Designing a minibinder against a DUF2511 protein

The target is a DUF2511 domain-containing protein from Photobacterium leiognathi, or possibly one domain of it. Its site combines a helical patch around I86, Y89, V93 and L108, a loop from G109 to N115, and a neighbouring surface formed by I62, E67, R75 and W78.

Target sequence: MKKISYVCMVLFAFSPNSFASERQVSFDEFGNEWPLTVNSGTIECRQGNSVVFITDGKEYAINGTAEDLGYKDIRPIWKDDTSTGIVEYAQVVANDEGISLEEAVSQLGGLPKVNINPLIQIGLALCE

The starting binder has 63 residues and two helices: SPETPEQKEARKARQFERMKGYVESLHAIQEGRQKSGSQKPSDMRERVIAKVEANLAEAEASR

The predicted pose of the binder on its target:
Amino acid sequence: MKKISYVCMVLFAFSPNSFASERQVSFDEFGNEWPLTVNSGTIECRQGNSVVFITDGKEYAINGTAEDLGYKDIRPIWKDDTSTGIVEYAQVVANDEGISLEEAVSQLGGLPKVNINPLIQIGLALCE
Amino acid sequence: SPETPEQKEARKARQFERMKGYVESLHAIQEGRQKSGSQKPSDMRERVIAKVEANLAEAEASR
Repeated sequence: MKKISYVCMVLFAFSPNSFASERQVSFDEFGNEWPLTVNSGTIECRQGNSVVFITDGKEYAINGTAEDLGYKDIRPIWKDDTSTGIVEYAQVVANDEGISLEEAVSQLGGLPKVNINPLIQIGLALCE
Repeated sequence: SPETPEQKEARKARQFERMKGYVESLHAIQEGRQKSGSQKPSDMRERVIAKVEANLAEAEASR
């Protein structure tokens, strides 16, 4: 009697495609915590635990390791964080000094970016 | 007692410098997270961020 069932089980158990070092991420998944100005892309773990975000054929560095390897600067697609009270204070300064809000924000050092650590941690989990 | 115009401007300048320091701290925390992103953020960093944000919120509420 042939043991066809163990051959099928072995094939299913060793599918290499189920261990991809990449994951799709999007605004739909994260909502207001989504840190980027683009709606979606792919997170990859690459050599040396470098974490990269890929969208529209462009490869952005998310962590310091990826920056050191020369992947694109993510800042152009990284959202400004308006939840820190800086905008509200800058508006008071702008009104008092007769300057624009943008000038007041600039004099304070510019807005920080939305916390990107959730995407970094997704990428680092893929490295294992 | 009412502030002189000179005292008011000095107070505003001190508040502006404190806010600049706060903004600089937020940029430093953000940079530290990204630079050390091959390691998990420490609980200490998260506590510092939360405390800085709470102090700003209290200062805003007392205006």

All structures and binding changes here come from computation, not experiment. Substitutions are always in the binder, and the residues it contacts are the target's. Each variant is built on and compared with the baseline, the best design so far.

1. Problem: V23 rests against target I86, L108 and G109, while L56 has no steady contact. What does V23→H/L56→I do? Solution: Predicted affinity is much lower, and no reliable binding arrangement emerges. A bulky, polar histidine probably suits valine's hydrophobic niche poorly, though the two substitutions are not separated.

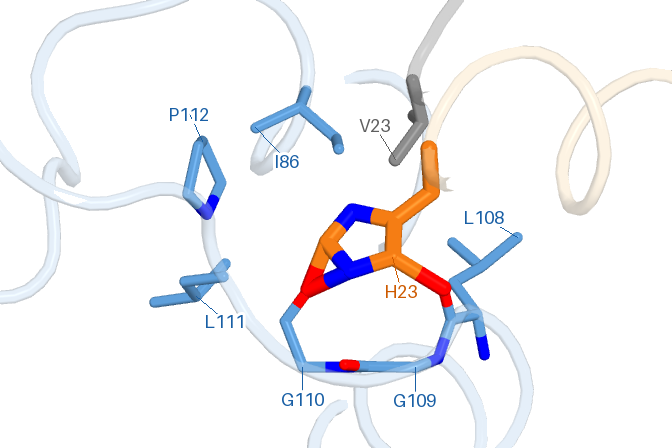
V23→H beside target I86, L108 and G109, with the old side chain gray, the new one orange and target residues blue. The close-ups each come from a single predicted structure, whose polar contacts are dashed; a bond that most other predictions lack is treated as absent in the text.

2. Problem: F16 lies on target V93, Q107 and L108, and Q30 touches W78 and K113, hydrogen-bonding to the latter's backbone. How does F16→L/Q30→I fare? Solution: It is expected to be a much weaker binder, with no dependable placement. Isoleucine's side chain cannot hydrogen-bond and leucine covers less surface, so either could contribute.

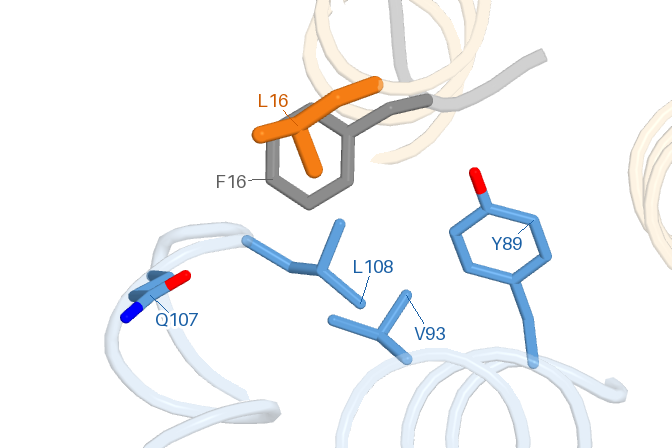
F16→L near target Y89, V93 and L108.

3. Problem: M19 contacts target Y89 and L108, Q34 hydrogen-bonds to I62, G64 and E67, and S38 only grazes the target. What follows from M19→L/Q34→E/S38→D? Solution: Predicted affinity falls sharply and the binder shifts. L19 keeps its partners, but E34 retains only packing on W78, and D38 has no steady contact. A negative charge near target E67 is a plausible cause.

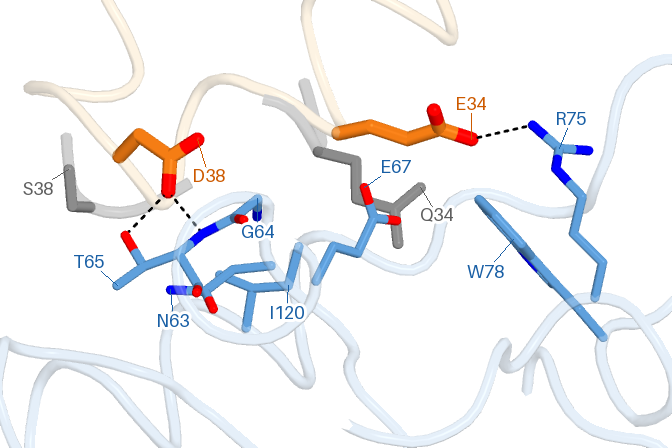
Q34→E and S38→D near target N63, E67 and W78.

4. Problem: K20 leans on target L108, Y22 brushes T84 and I86, and K35 has no steady partner. What about K20→Q/Y22→K/K35→M? Solution: A much weaker binder is expected, and its position is uncertain. Losing the ring at 22 may matter, but the old contacts are too sparse to explain the result.

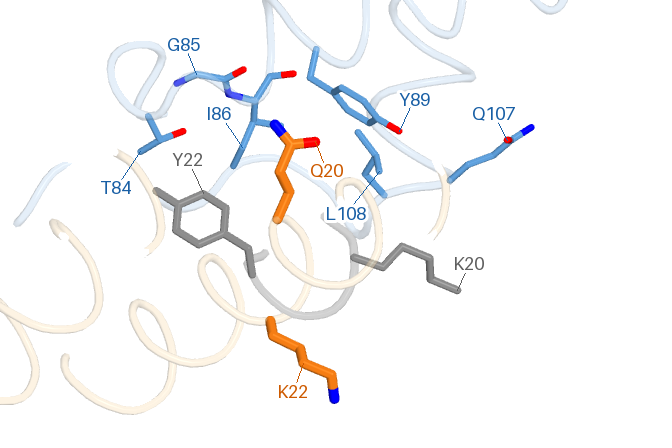
Y22→K and K20→Q, overlaid on the baseline's pose, near target T84, I86 and L108.

5. Problem: Q34 hydrogen-bonds to target I62, G64 and E67, while S42 and E53 lack steady contacts. How does Q34→M/S42→D/E53→R compare? Solution: Predicted affinity is much higher, and this becomes the baseline. M34 packs against I62, N63, E67 and W78, R53 hydrogen-bonds to the S83 backbone, and D42 has no steady partner. The binder shifts, forming salt bridges from K12 to target D96 and from E31 to target R75. Methionine's flexible, nonpolar chain may fit this surface well, but the credit belongs to the trio.

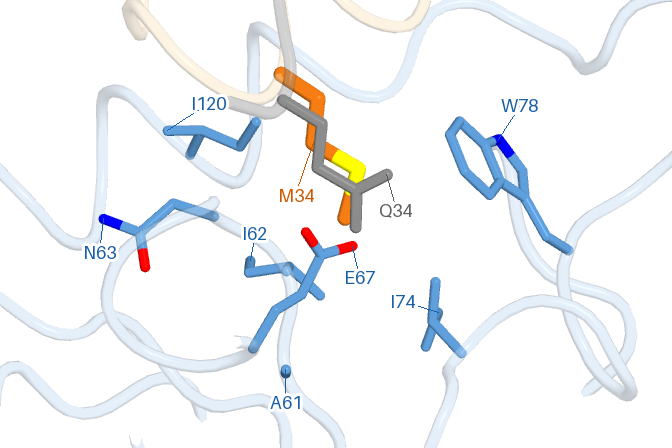
Q34→M among target I62, N63, E67 and W78.

6. Problem: H27 hydrogen-bonds to the backbone of target G109 and G110, and R33 touches N117. What comes of H27→F/R33→I? Solution: The variant is expected to be a stronger binder, and both substitutions are carried forward. F27 lies across G110, L111 and P112, I33 still touches N117, and binder D42 now hydrogen-bonds to N117. Ring packing on the loop may outweigh the lost hydrogen bonds, although I33 could also help.

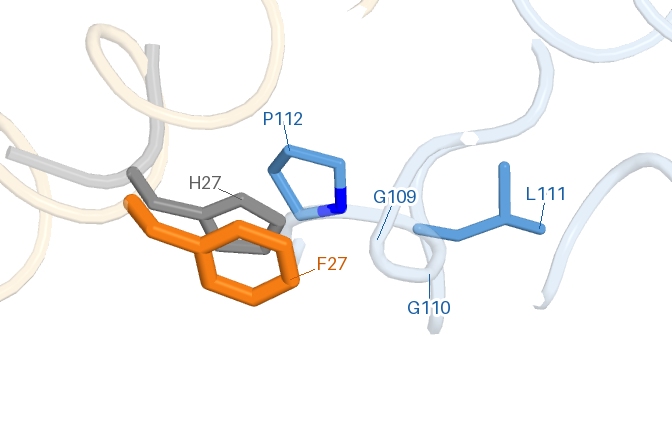
H27→F beside the target loop from G109 to P112.

7. Problem: E60 just reaches target V92, and S62 has no steady contact. Does E60→R/S62→T matter? Solution: Predicted affinity is about the same, so the baseline stays. R60 skims E88 and V92, and T62 remains unengaged. Both are probably too peripheral to count.

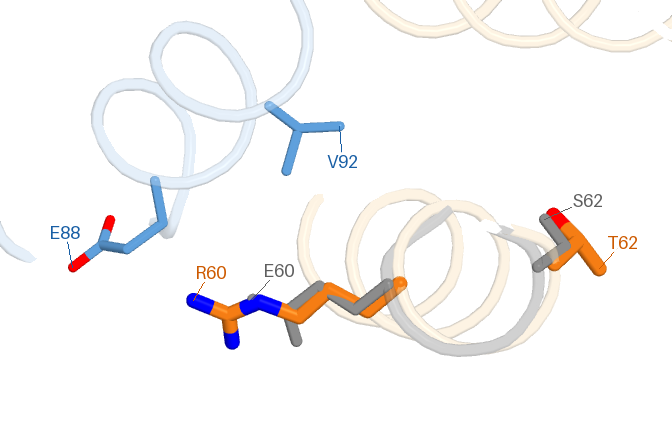
E60→R and S62→T with target E88 and V92.

8. Problem: Neither E24 nor K51 steadily touches the target. What is the effect of E24→A/K51→L? Solution: Predicted affinity hardly moves. The new side chains find no partner either, which likely explains why these charges are dispensable.

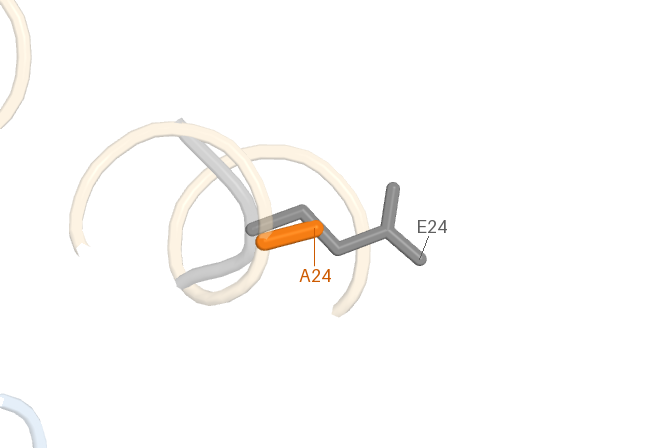
E24→A, with no target residue close enough to draw.

9. Problem: F16 packs against target V93, Q107 and L108, Q39 against Q121, and A59 against Y89. How does F16→D/Q39→N/A59→V perform? Solution: It is expected to bind about as well as the baseline. D16 loses the packing and sits near the like-charged E97, but adds a hydrogen bond to Y89. N39 makes only glancing contact, while V59 also reaches V92. Gains and losses may cancel.

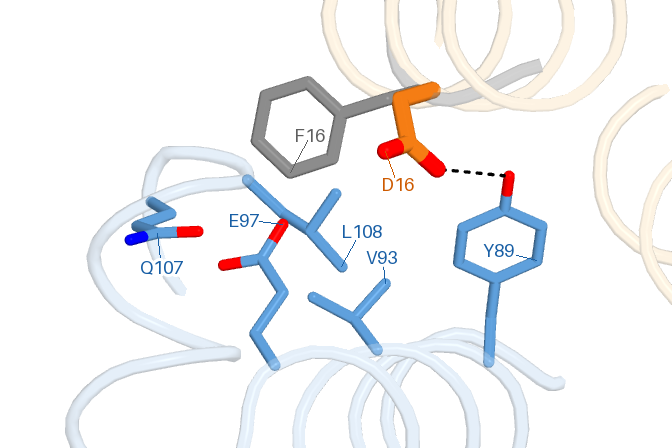
F16→D near target Y89, V93 and E97.

10. Problem: Besides F16 on the helical patch, F27 covers target G110 to P112, and Q30 contacts W78 and K113. What does F16→R/F27→Y/Q30→E bring? Solution: There is no clear change in predicted affinity. R16 forms a salt bridge with E97, Y27 adds hydrogen bonds to the loop backbone, and E30 keeps glutamine's contacts while pairing with R75. Binder E31 loses its own bridge to R75, so some of this may be mere exchange.

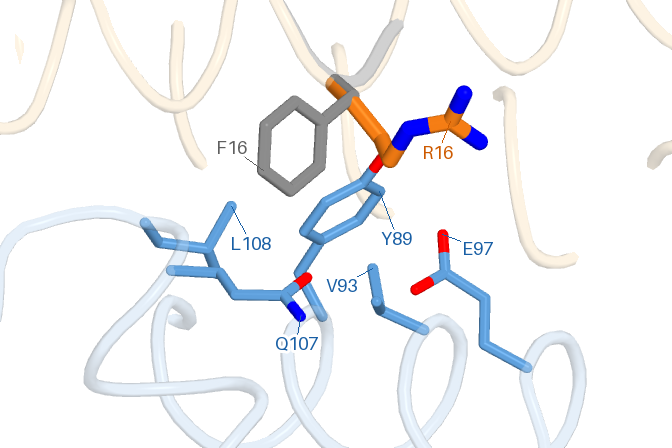
F16→R near target Y89, V93 and E97.

11. Problem: Q30 sits against target W78 and K113, and A59 against Y89. What happens with Q30→H/A59→K? Solution: Predicted affinity drops steeply, leaving no trustworthy pose. A rigid ring may not reproduce glutamine's fit, or the long lysine may crowd Y89.

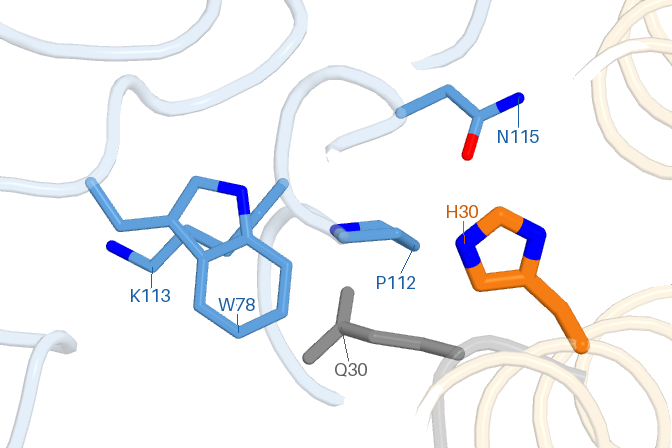
Q30→H, overlaid on the baseline's pose, near target W78 and K113.

12. Problem: K20 touches target L108, E31 pairs with R75, and R53 hydrogen-bonds to the S83 backbone. How does K20→T/E31→D/R53→Q compare? Solution: Predicted affinity is essentially unchanged. T20 and D31 preserve their contacts, while Q53 only brushes S83 and T84. The arginine's hydrogen bond therefore seems nonessential.

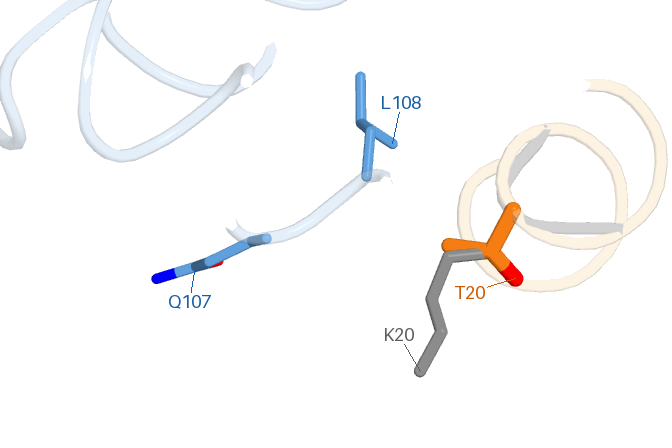
K20→T beside target Q107 and L108.

13. Problem: M34 packs on target I62, N63, E67 and W78, D42 hydrogen-bonds to N115 and N117, and R53 to S83. What results from M34→E/D42→S/R53→E? Solution: This is expected to be a much weaker binder. E34 keeps W78 but loses its other packing, lies near the negative E67, and pairs with R75 as binder E31 lets go. S42 and E53 lose their hydrogen bonds. Since variant 12 tolerates losing the bond at 53, positions 34 and 42 are the likelier causes.

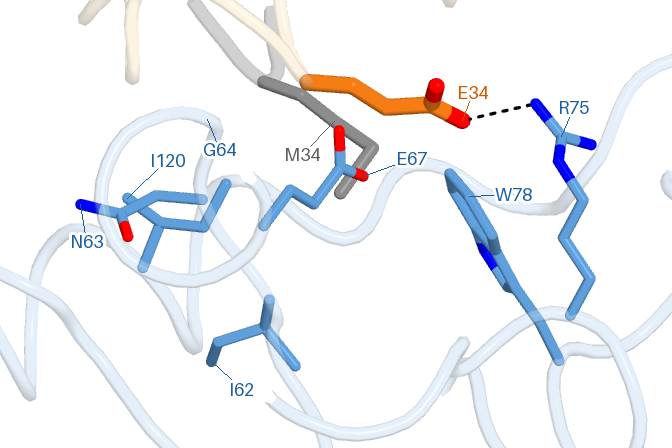
M34→E near target E67, R75 and W78.

14. Problem: F27 lies on the target's G110 to P112, M34 lies by I62 and W78, and G37 makes a backbone hydrogen bond with Q121. What does F27→Y/M34→Y/G37→H do? Solution: Predicted affinity stays level. Both tyrosines keep the packing and add hydrogen bonds to target backbone, Y27 at G109 and L111 and Y34 at A61, while H37 loses contact. Position 34 apparently has room for a large, uncharged ring.

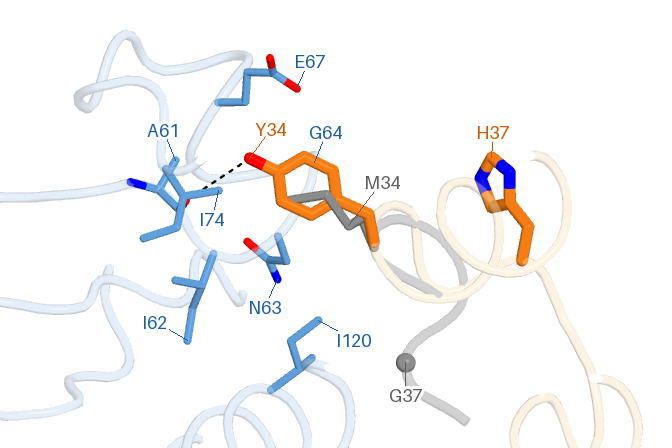
M34→Y and G37→H near target A61, I62 and E67.

15. Problem: F16 contacts target V93, Q107 and L108, I33 contacts N117, and L56 now contacts G85, E88 and Y89. How does F16→M/I33→T/L56→T fare? Solution: The variant is expected to be neither stronger nor weaker. M16 still packs on V93, T33 on N117, and T56 on E88 and Y89, with a hydrogen bond to the G85 backbone. Enough contact seems to survive at each position.

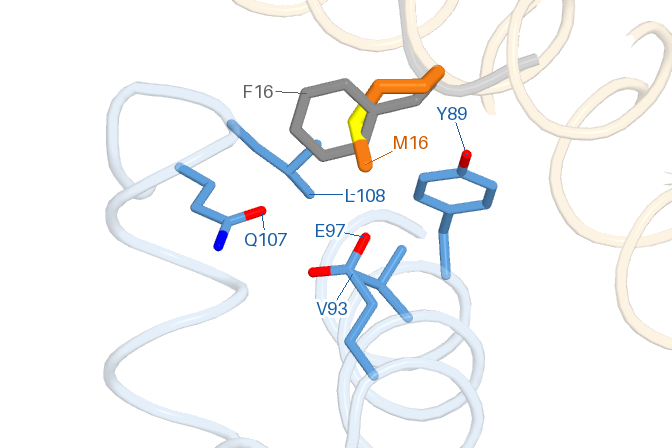
F16→M near target Y89, V93 and L108.

16. Problem: Q15 grazes target Y89, E31 forms a salt bridge with R75, and S38 makes a backbone hydrogen bond with N117. What about Q15→F/E31→V/S38→A? Solution: Predicted affinity is lower. F15 packs on Y89, but V31 and A38 disengage, and binder M19 and A59 lose packing on L108 and Y89 respectively. The new ring apparently cannot repay these combined losses.

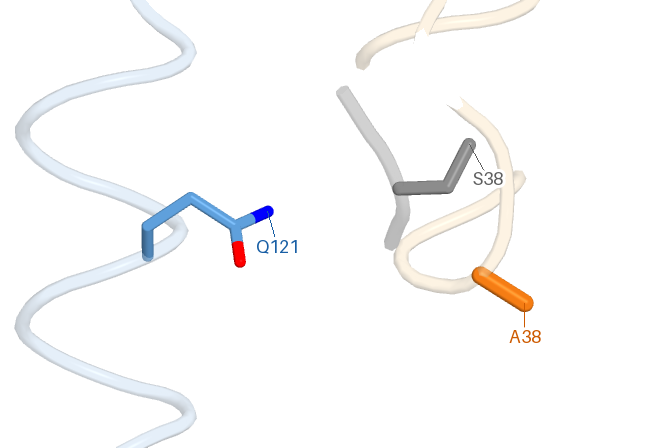
S38→A near target Q121.

17. Problem: M19 touches target Y89 and L108, F27 covers G110 to P112, and Q30 meets W78 and K113. What follows from M19→V/F27→L/Q30→Y? Solution: A far weaker binder is expected, with no credible docking arrangement. Smaller side chains at 19 and 27 may leave gaps, while tyrosine may overfill position 30.

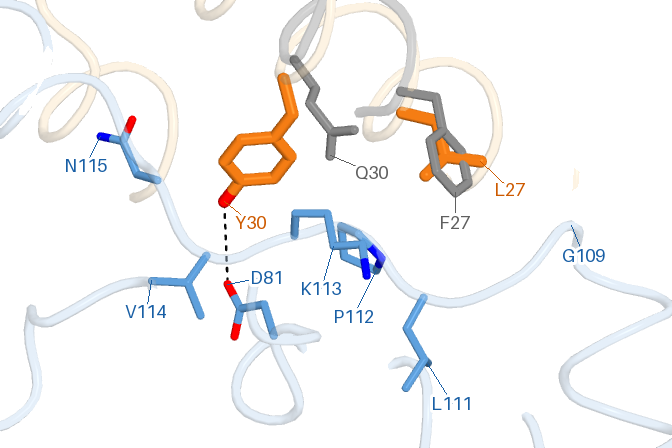
Q30→Y and F27→L near target L111, P112 and K113.

18. Problem: F16 rests on target V93, Q107 and L108, Q30 on W78 and K113, and L56 on G85, E88 and Y89. How does F16→Y/Q30→R/L56→K perform? Solution: Predicted affinity is far lower. Y16 remains packed, R30 pairs with D81 but leaves W78, and K56 loses steady contact. Binder G37 and S38 also lose their backbone hydrogen bonds. Given the tolerance seen at 16, the other two substitutions are more suspect.

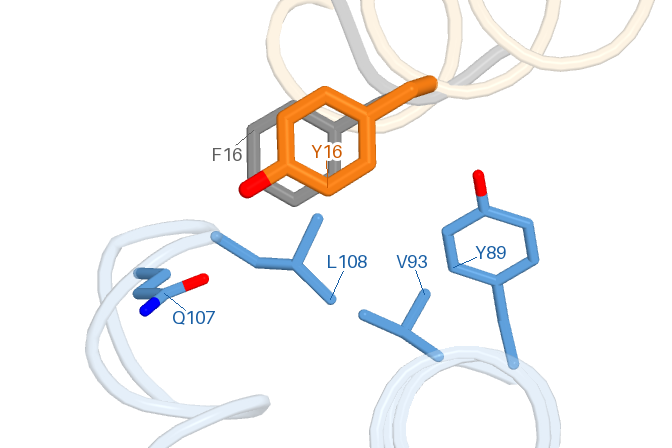
F16→Y near target Y89, V93 and L108.

19. Problem: F16 sits by target V93 and L108, F27 by P112, and M34 by E67 and W78. What is the effect of F16→Y/F27→A/M34→E? Solution: It is expected to be a much weaker binder, and cannot be placed reliably. Alanine removes the ring from the loop and glutamate again puts an acid at 34, so both plausibly hurt.

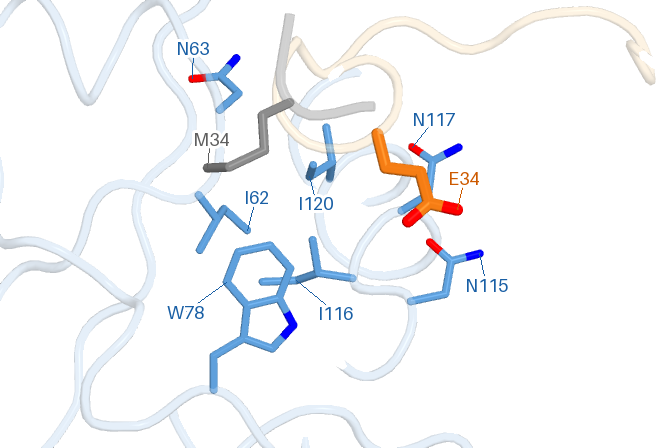
M34→E, overlaid on the baseline's pose, near target I62, N63 and W78.

The best design is variant 6, which differs from the start by H27→F/R33→I/Q34→M/S42→D/E53→R. Its predicted affinity is much higher than the starting design's, and its interface is modelled with confidence.

Final sequence: SPETPEQKEARKARQFERMKGYVESLFAIQEGIMKSGSQKPDDMRERVIAKVRANLAEAEASR

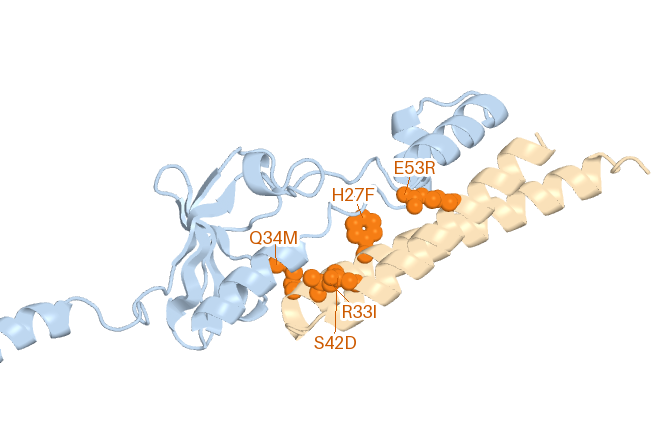
The final complex, with the target pale blue, the binder pale orange and side chains that differ from the start as orange spheres.

What does this target want? Substitutions come in groups, so these preferences are inferences. The predictions favor a first helix with hydrophobic M19 and V23 against target L108, phenylalanine or tyrosine at 27 over the G110 to P112 loop, glutamine or glutamate at 30 by W78 and K113, and methionine or tyrosine at 34 by I62 and W78. They also favor an acid at 31 near target R75, D42 by N115 and N117, and leucine or threonine at 56 against Y89.

Binder position 16 accepts varied chemistry despite its many contacts, and 24, 51, 60 and 62 appear forgiving. The predictions argue against glutamate at 34, histidine at 23, shrinking the ring at 27, and branched, aromatic or positively charged side chains at 30, all of which appear only in variants expected to bind much more weakly.